User: A lysine on one strand of this target sits between aspartates of a designed nanobody. The target is a PemK/MazF family toxin from Betaproteobacteria.

Target sequence: MYEAGSIVLIPFPFSDLSSSKRRPVLMLTTADARNDFIAMPLTSKPQPSPSLALTAGPLPEGGHLPLASWIKTDTAFSLSTTQVIKTLGRISEENRIYCVQQFCRYLRQGR

Starting nanobody: QVQLVESGGGLVQSGDSLRLSCTASGRTSNILLMGWYRQAPGKRRELVADISSGGDTDYADSVKGRFTISRDNTKDTVYLQMNSLKPEDTAVYYCNALTWETMEDYWGKGTQVTVSS

Modelled complex:
């Protein structure tokens, strides 16, 4: 079972058989009854607001990141748990809520 | 860029043990995930085991309880301890590393493991 706040690897581009790269995403939600969850992308490139910076090293609820990372809190999309390759760690509940709040604020601005 | 060098393959009998090792060199501080895949003739390459930079491990169901992945203190070398080997474990075993910055996979040349009955 995948918990909200988990950072997981997914295929990208979503691969059939030819080739795929694996990409990290934050699970904003756990899976619903159809095994779908809402995710935000992570990147190793510094991002302007809205974003959340994560320092390299241990994550608060388990796991580890080798380099500093940024969650893009202006971007959300739906994925299926069947696409999850591996769990890398989990951010704090406080930081998960922050990401939700940043996304909601972004949407309210309508930009 | 990362280079991977495997060692430890060979021919053994059913029930024996082998230990594979893989050493990464180059830009190793950016490795997120290291692990082992295997490919038997006529089959697709499959994950055997991997270990994340935080130490989290995953195993294929077919090897759970028999194989153990581990890493040295520098995190540049991973090991695969293979116990209770079966003929079905016969394959070329490839080391893999996934880098965080580019999200690129790097592969070793592979090492043959052959388990006779």
């Amino acid at each position: 079972m995948y918990e909200a706040g988990s950072i997981v690897l997914i295929p990208f581009p979503f691969s059939d058989l030819s080739s795929s790269k694996r990409r990290p995403v934050l699970m904003l939600t756990t899976a619903d009854a159809r095994n779908d969850f809402i995710a935000m992308p992570l990147t190793s490139k510094p991002q302007p607001s809205p974003s959340l910076a994560l320092t390299a090293g241990p994550l608060p609820e388990g796991g580890h990141l080798p380099l500093a990372s940024w969650i893009k809190t202006d971007t959300a999309f739906s994925l299926s748990t069947t696409q999850v390759i591996k769990t890398l760690g989990r951010i704090s509940e406080e930081n998960r809520i922050y990401c939700v709040q940043q996304f909601c604020r972004y949407l309210r601005q309508g930009r | 860029q990362v280079q991977l060098v495997e060692s430890g393959g060979g021919l053994v009998q059913s029930g024996d043990s082998l230990r594979l090792s893989c050493t990464a060199s180059g830009r190793t501080s950016n490795i997120l995930l290291m692990g082992w895949y295997r490919q038997a003739p006529g089959k697709r390459r499959e994950l055997v085991a991997d270990i994340s930079s935080g130490g989290d491990t995953d195993y294929a169901d077919s090897v759970k309880g028999r194989f153990t992945i581990s890493r040295d203190n520098t995190k540049d070398t991973v090991y695969l301890q293979m116990n209770s080997l079966k003929p079905e474990d016969t394959a070329v075993y490839y080391c893999n590393a996934l880098t965080w910055e580019t999200m690129e996979d790097y592969w070793g040349k592979g090492t043959q493991v052959t388990v006779s009955s």

How do they meet?

Expert: All structures and binding outcomes here are computed, not measured. Numbering runs sequentially along each chain, without an antibody scheme. That lysine, target Lys86, forms salt bridges with binder Asp50 and Asp58 in CDR2. CDR1 and CDR3 meet the target loop around Pro66, and CDR3 also reaches target Arg22. Each step is compared with the parent sequence, the best design so far.

User: The first step is W100Y in CDR3. The tryptophan rests on target Pro24, Leu42 and Leu65 through Leu67, and hydrogen-bonds to Ser69. Gain or loss?

Expert: A large predicted gain, so this becomes the parent sequence. Tyrosine keeps target Pro66, Leu67 and the Ser69 bond and adds Ser44, while binder Asp56 gains a backbone hydrogen bond with target Lys86. The smaller ring may let the whole nanobody settle better.

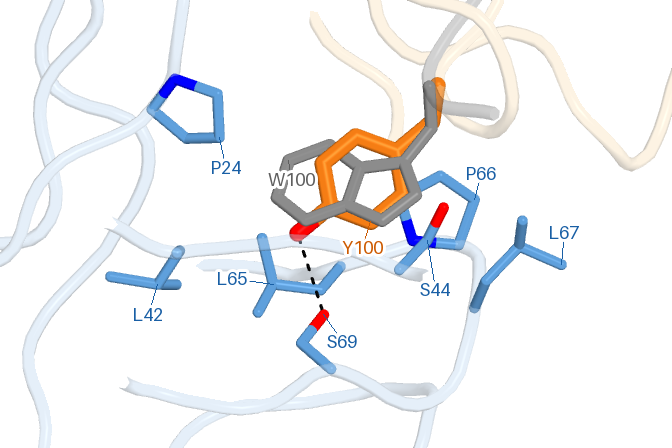
W100Y is shown near target Pro66, Leu67 and Ser69, with the old side chain gray, the new one orange and target residues blue. These views use one predicted model apiece and draw its polar contacts as dashes; the discussion ignores those that don't recur across predictions.

User: Ser53 in CDR2 touches and hydrogen-bonds to target His64. If S53T were the only difference, would binding stay the same?

Expert: No, it is predicted to decrease. The hydrogen bond survives but the packing goes, perhaps because threonine's extra methyl hinders a close approach.

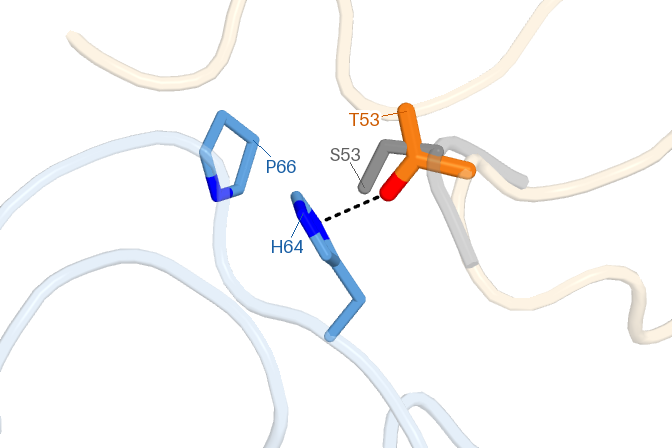
S53T is shown with target His64 and Pro66.

User: Ser52 in CDR2 only grazes target Lys86. Is the nanobody a worse binder after S52W?

Expert: Yes, far worse in prediction, with no reliable placement on the target. There is probably no room for so large a ring.

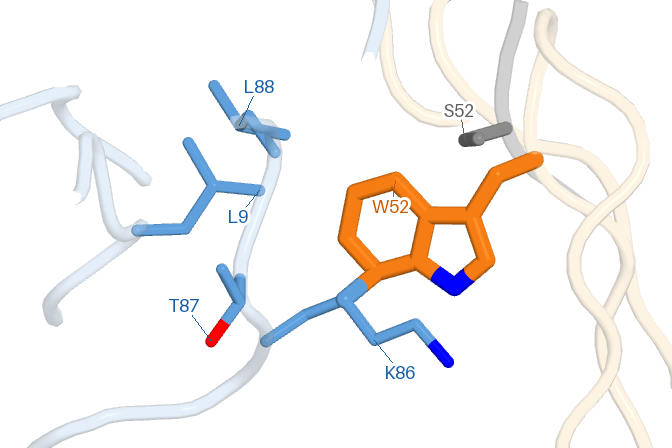
S52W is shown with target Leu9, Lys86, Thr87 and Leu88.

User: Asp105 in CDR3 forms a salt bridge with target Arg22. Is D105E a gain or a loss?

Expert: A large predicted loss. The bridge persists, but binder Glu101 loses its backbone bond with target Ser44, and binder Ser53 its packing on target His64. The longer side chain may preserve the charge pair only by shifting the binder.

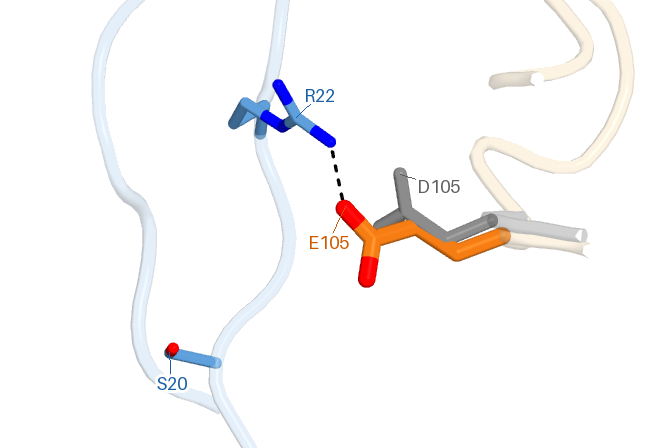
D105E is shown with target Ser20 and Arg22.

User: Leu98 in CDR3 lies against target Arg22. Would L98Y alone leave binding unchanged?

Expert: No, the computed binding falls. Tyrosine adds contact with target Leu9 and a bond to the Arg22 backbone, but backbone bonds with target Ser44 and Lys86 disappear. Its bulk seems to gain local contact at the expense of the wider fit.

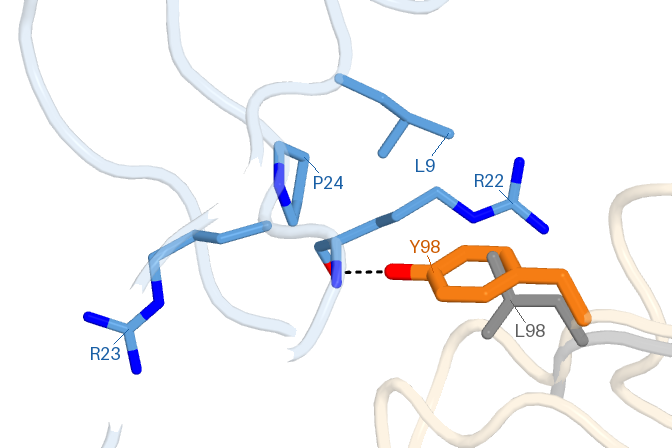
L98Y is shown with target Leu9, Arg22, Arg23 and Pro24.

User: Next is S29R+I31L+L98K+E101S. Ser29 and Ile31 in CDR1 brush target Pro66, Leu98 meets target Arg22, and Glu101 in CDR3 contacts target Ser44 and Leu67. Is this a worse binder?

Expert: Yes, it is predicted to be much worse, and its position is uncertain. A lysine beside target Arg22 could be repelled, but this step cannot single out one replacement.

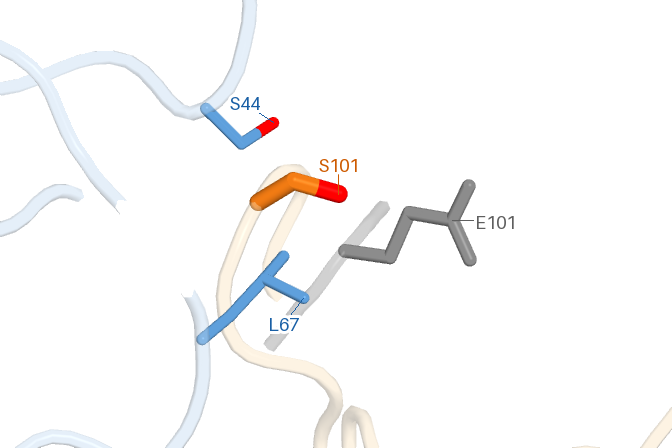
E101S is shown with target Ser44 and Leu67.

User: Met103 in CDR3 packs against target Arg23 and Pro24. Does M103E help or hurt?

Expert: It hurts greatly in the prediction. Glutamate trades that packing for a backbone bond with target Lys21, and binder Tyr100 leaves target Pro66. Despite the positive charges nearby, this spot apparently suits a nonpolar chain.

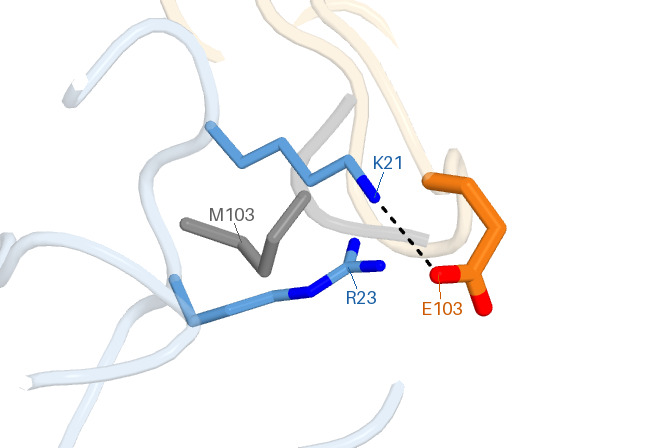
M103E is shown with target Lys21 and Arg23, the old binder laid onto the new pose.

User: Tyr100 touches target Ser44, Pro66 and Leu67 and bonds to Ser69. With only Y100L, would binding hold steady?

Expert: No, it is expected to weaken. Leucine retains target Pro66 and Leu67 but loses both serines. Tyrosine seems to offer polar reach that leucine lacks, without tryptophan's bulk.

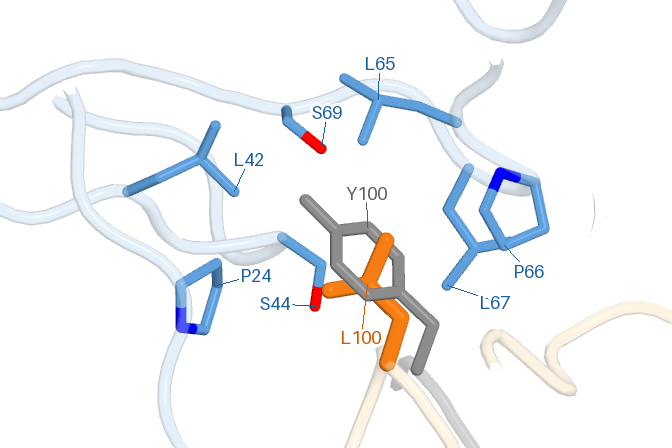
Y100L is shown with target Ser44, Pro66, Leu67 and Ser69.

User: Asn30 in CDR1 skims target Pro66 and Leu67. Does N30S make a worse binder?

Expert: No, modelled binding improves, and the replacement joins the parent sequence. Serine settles against target Leu67, and new backbone bonds link binder Tyr100 with target Ser44 and binder Glu101 with target Lys45. A smaller residue may let the loops draw closer.

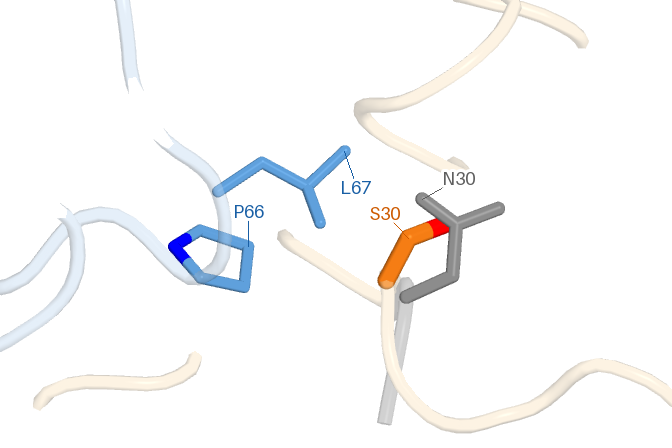
N30S is shown with target Pro66 and Leu67.

User: Glu101 now has backbone bonds with target Ser44 and Lys45 and leans on Leu67. Is E101S by itself a gain or a loss?

Expert: Neither, by prediction, so the parent sequence stays. Serine makes only faint contact with those residues, suggesting that glutamate's contacts contribute little overall.

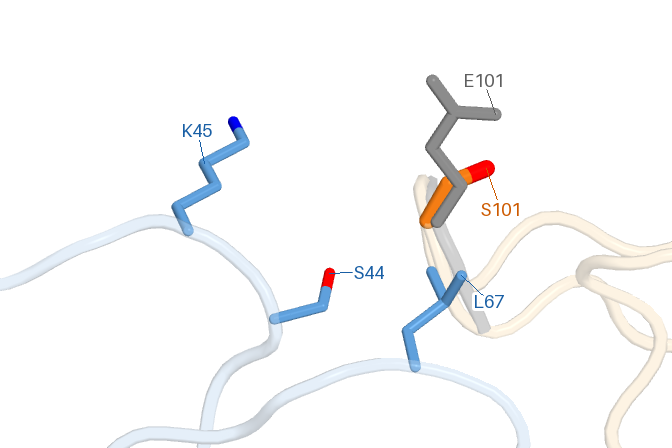
E101S is shown with target Ser44, Lys45 and Leu67.

User: Glu104 in CDR3 has a salt bridge to target Lys21. Would binding remain the same with just E104K?

Expert: Yes, it is computed to be about the same, and the replacement is not kept. The bridge is gone and lysine just brushes target Ser20. That charge pair may be too exposed to water to matter much.

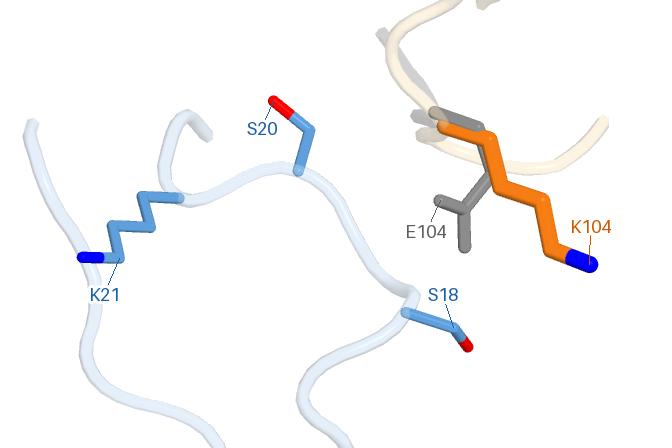
E104K is shown with target Ser18, Ser20 and Lys21.

User: Consider L32E+L33F+N96R+E101W. In CDR1, Leu32 contacts target Pro66 and Leu88, and Leu33 target Lys86. In CDR3, Asn96 bonds to target Arg22, and Glu101 meets target Ser44, Lys45 and Leu67. Is binding worse?

Expert: Yes, far worse as modelled, with no dependable arrangement of the complex. An acid on a nonpolar patch and an arginine facing another arginine are plausible causes, though neither is isolated.

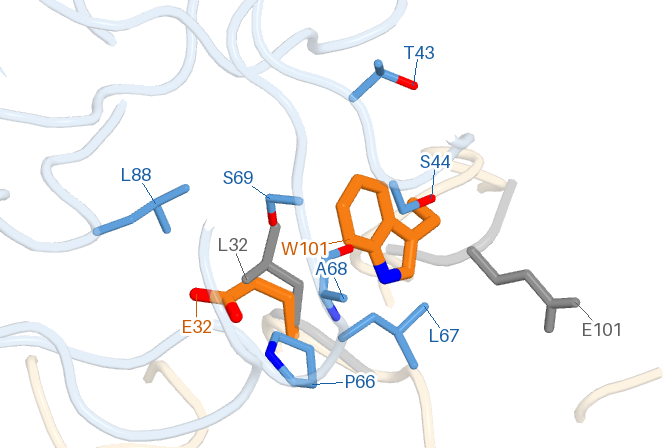
E101W and L32E are shown with target Ser44, Pro66, Leu67 and Leu88, the variant laid onto the earlier design's pose.

User: In S29N+S30N+I31F+L98W, the old Ser29 and Ile31 graze target Pro66, Ser30 touches target Leu67, and Leu98 sits on target Leu9 and Arg22. Gain or loss?

Expert: A heavy predicted loss. The new CDR1 residues make no lasting contact. Tryptophan keeps leucine's partners and bonds to the target Arg22 backbone, but bonds with target His64, Ser44 and Lys45 vanish. This resembles L98Y, although the step also undoes N30S, so the cause may be shared.

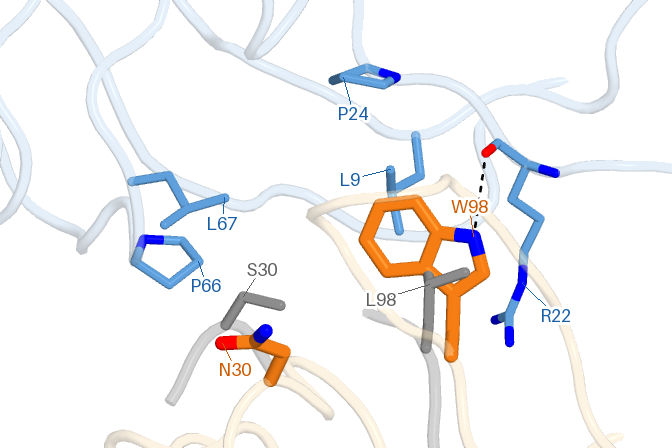
L98W and S30N are shown with target Leu9, Arg22, Pro66 and Leu67.

User: Take M34V+T99L+E101S+E104K. Met34 in CDR1 and Thr99 in CDR3 have no consistent target contact. Glu101 meets target Ser44, Lys45 and Leu67, and Glu104 pairs with target Lys21. Would binding be unchanged?

Expert: No, it is predicted to increase, making this the parent sequence. Val34 and Leu99 stay off the target, and Ser101 hardly touches it. Lys104 rests on target Ser18, Tyr100 gains packing on target Ser69, and binder Met103 and Asp105 bond with target Ser20. CDR3 may be subtly reshaped, but no single replacement earns the credit, and E101S and E104K are each neutral alone.

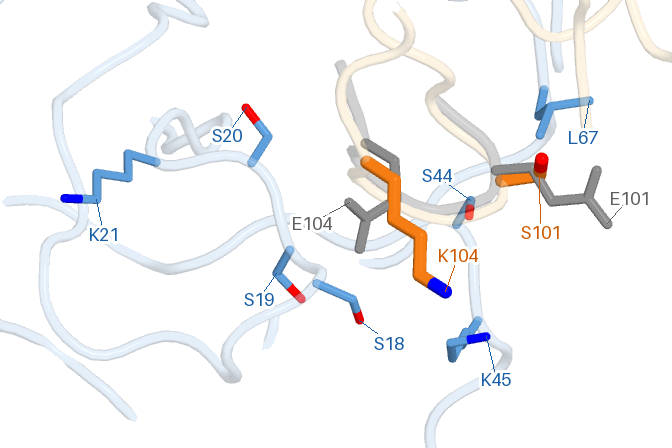
E101S and E104K are shown with target Ser18, Ser20, Lys21, Ser44 and Leu67.

User: Asp50 lies against target Lys86 and forms a salt bridge with it. Is the binder worse after D50W?

Expert: Yes, predicted binding is weaker. Tryptophan contacts target Ile85 and Lys86, but the bridge goes, as do binder Asp56's salt bridge and backbone bond with that lysine. Packing apparently cannot replace the acidic cluster.

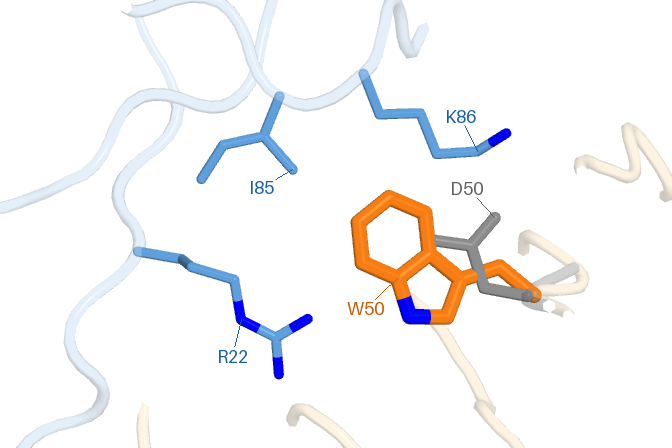
D50W is shown with target Arg22, Ile85 and Lys86.

User: Leu32 rests on target Pro66 and Leu88. Is L32I a gain or a loss?

Expert: A predicted wash, so the parent sequence stands. Isoleucine keeps both partners, though packing on target Ser69 and Ser18 slips elsewhere. Either branched nonpolar chain seems to fit.

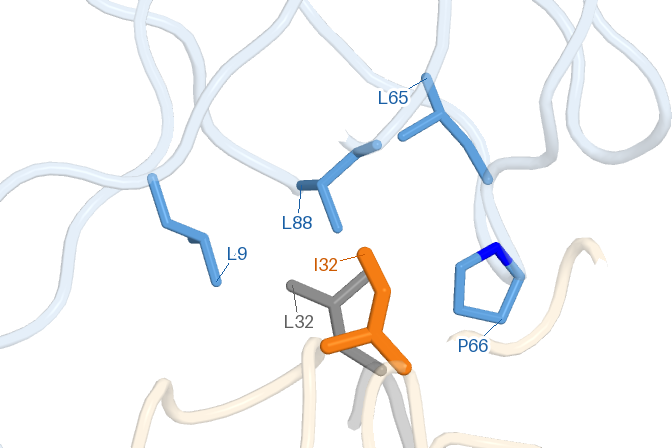
L32I is shown with target Leu9, Leu65, Pro66 and Leu88.

User: Which design is best overall?

Expert: The one carrying N30S+M34V+T99L+W100Y+E101S+E104K. It has a confidently modelled interface and is predicted to bind far better than the start.

Final sequence: QVQLVESGGGLVQSGDSLRLSCTASGRTSSILLVGWYRQAPGKRRELVADISSGGDTDYADSVKGRFTISRDNTKDTVYLQMNSLKPEDTAVYYCNALLYSTMKDYWGKGTQVTVSS

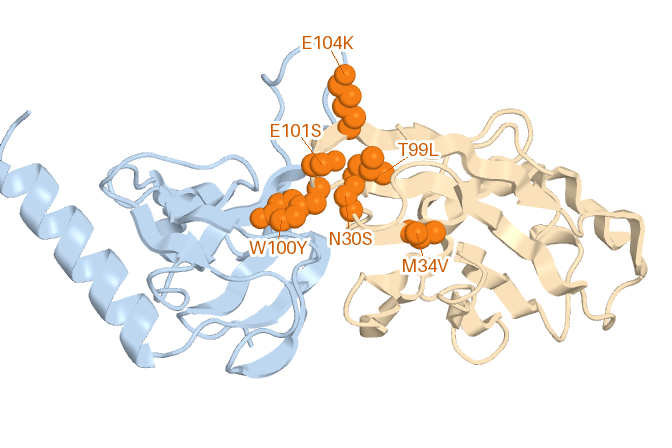
The whole final complex is shown with the target pale blue, the binder pale orange and side chains that differ from the start as orange spheres.

User: What does this target want from a binder?

Expert: The predictions favor aspartates at binder positions 50, 56 and 58 around target Lys86, and aspartate over glutamate at 105, facing target Arg22. They favor tyrosine at 100, spanning target Ser44 and the Pro66 to Ser69 stretch. Nonpolar packing comes from leucine or isoleucine at 32, leucine at 98 and methionine at 103, while small serines suit 30 and 53. Positions 101 and 104 are more forgiving. The predictions disfavor large rings at 50, 52 and 98 and an acid at 103, and they warn against extra local contacts that cost hydrogen bonds elsewhere.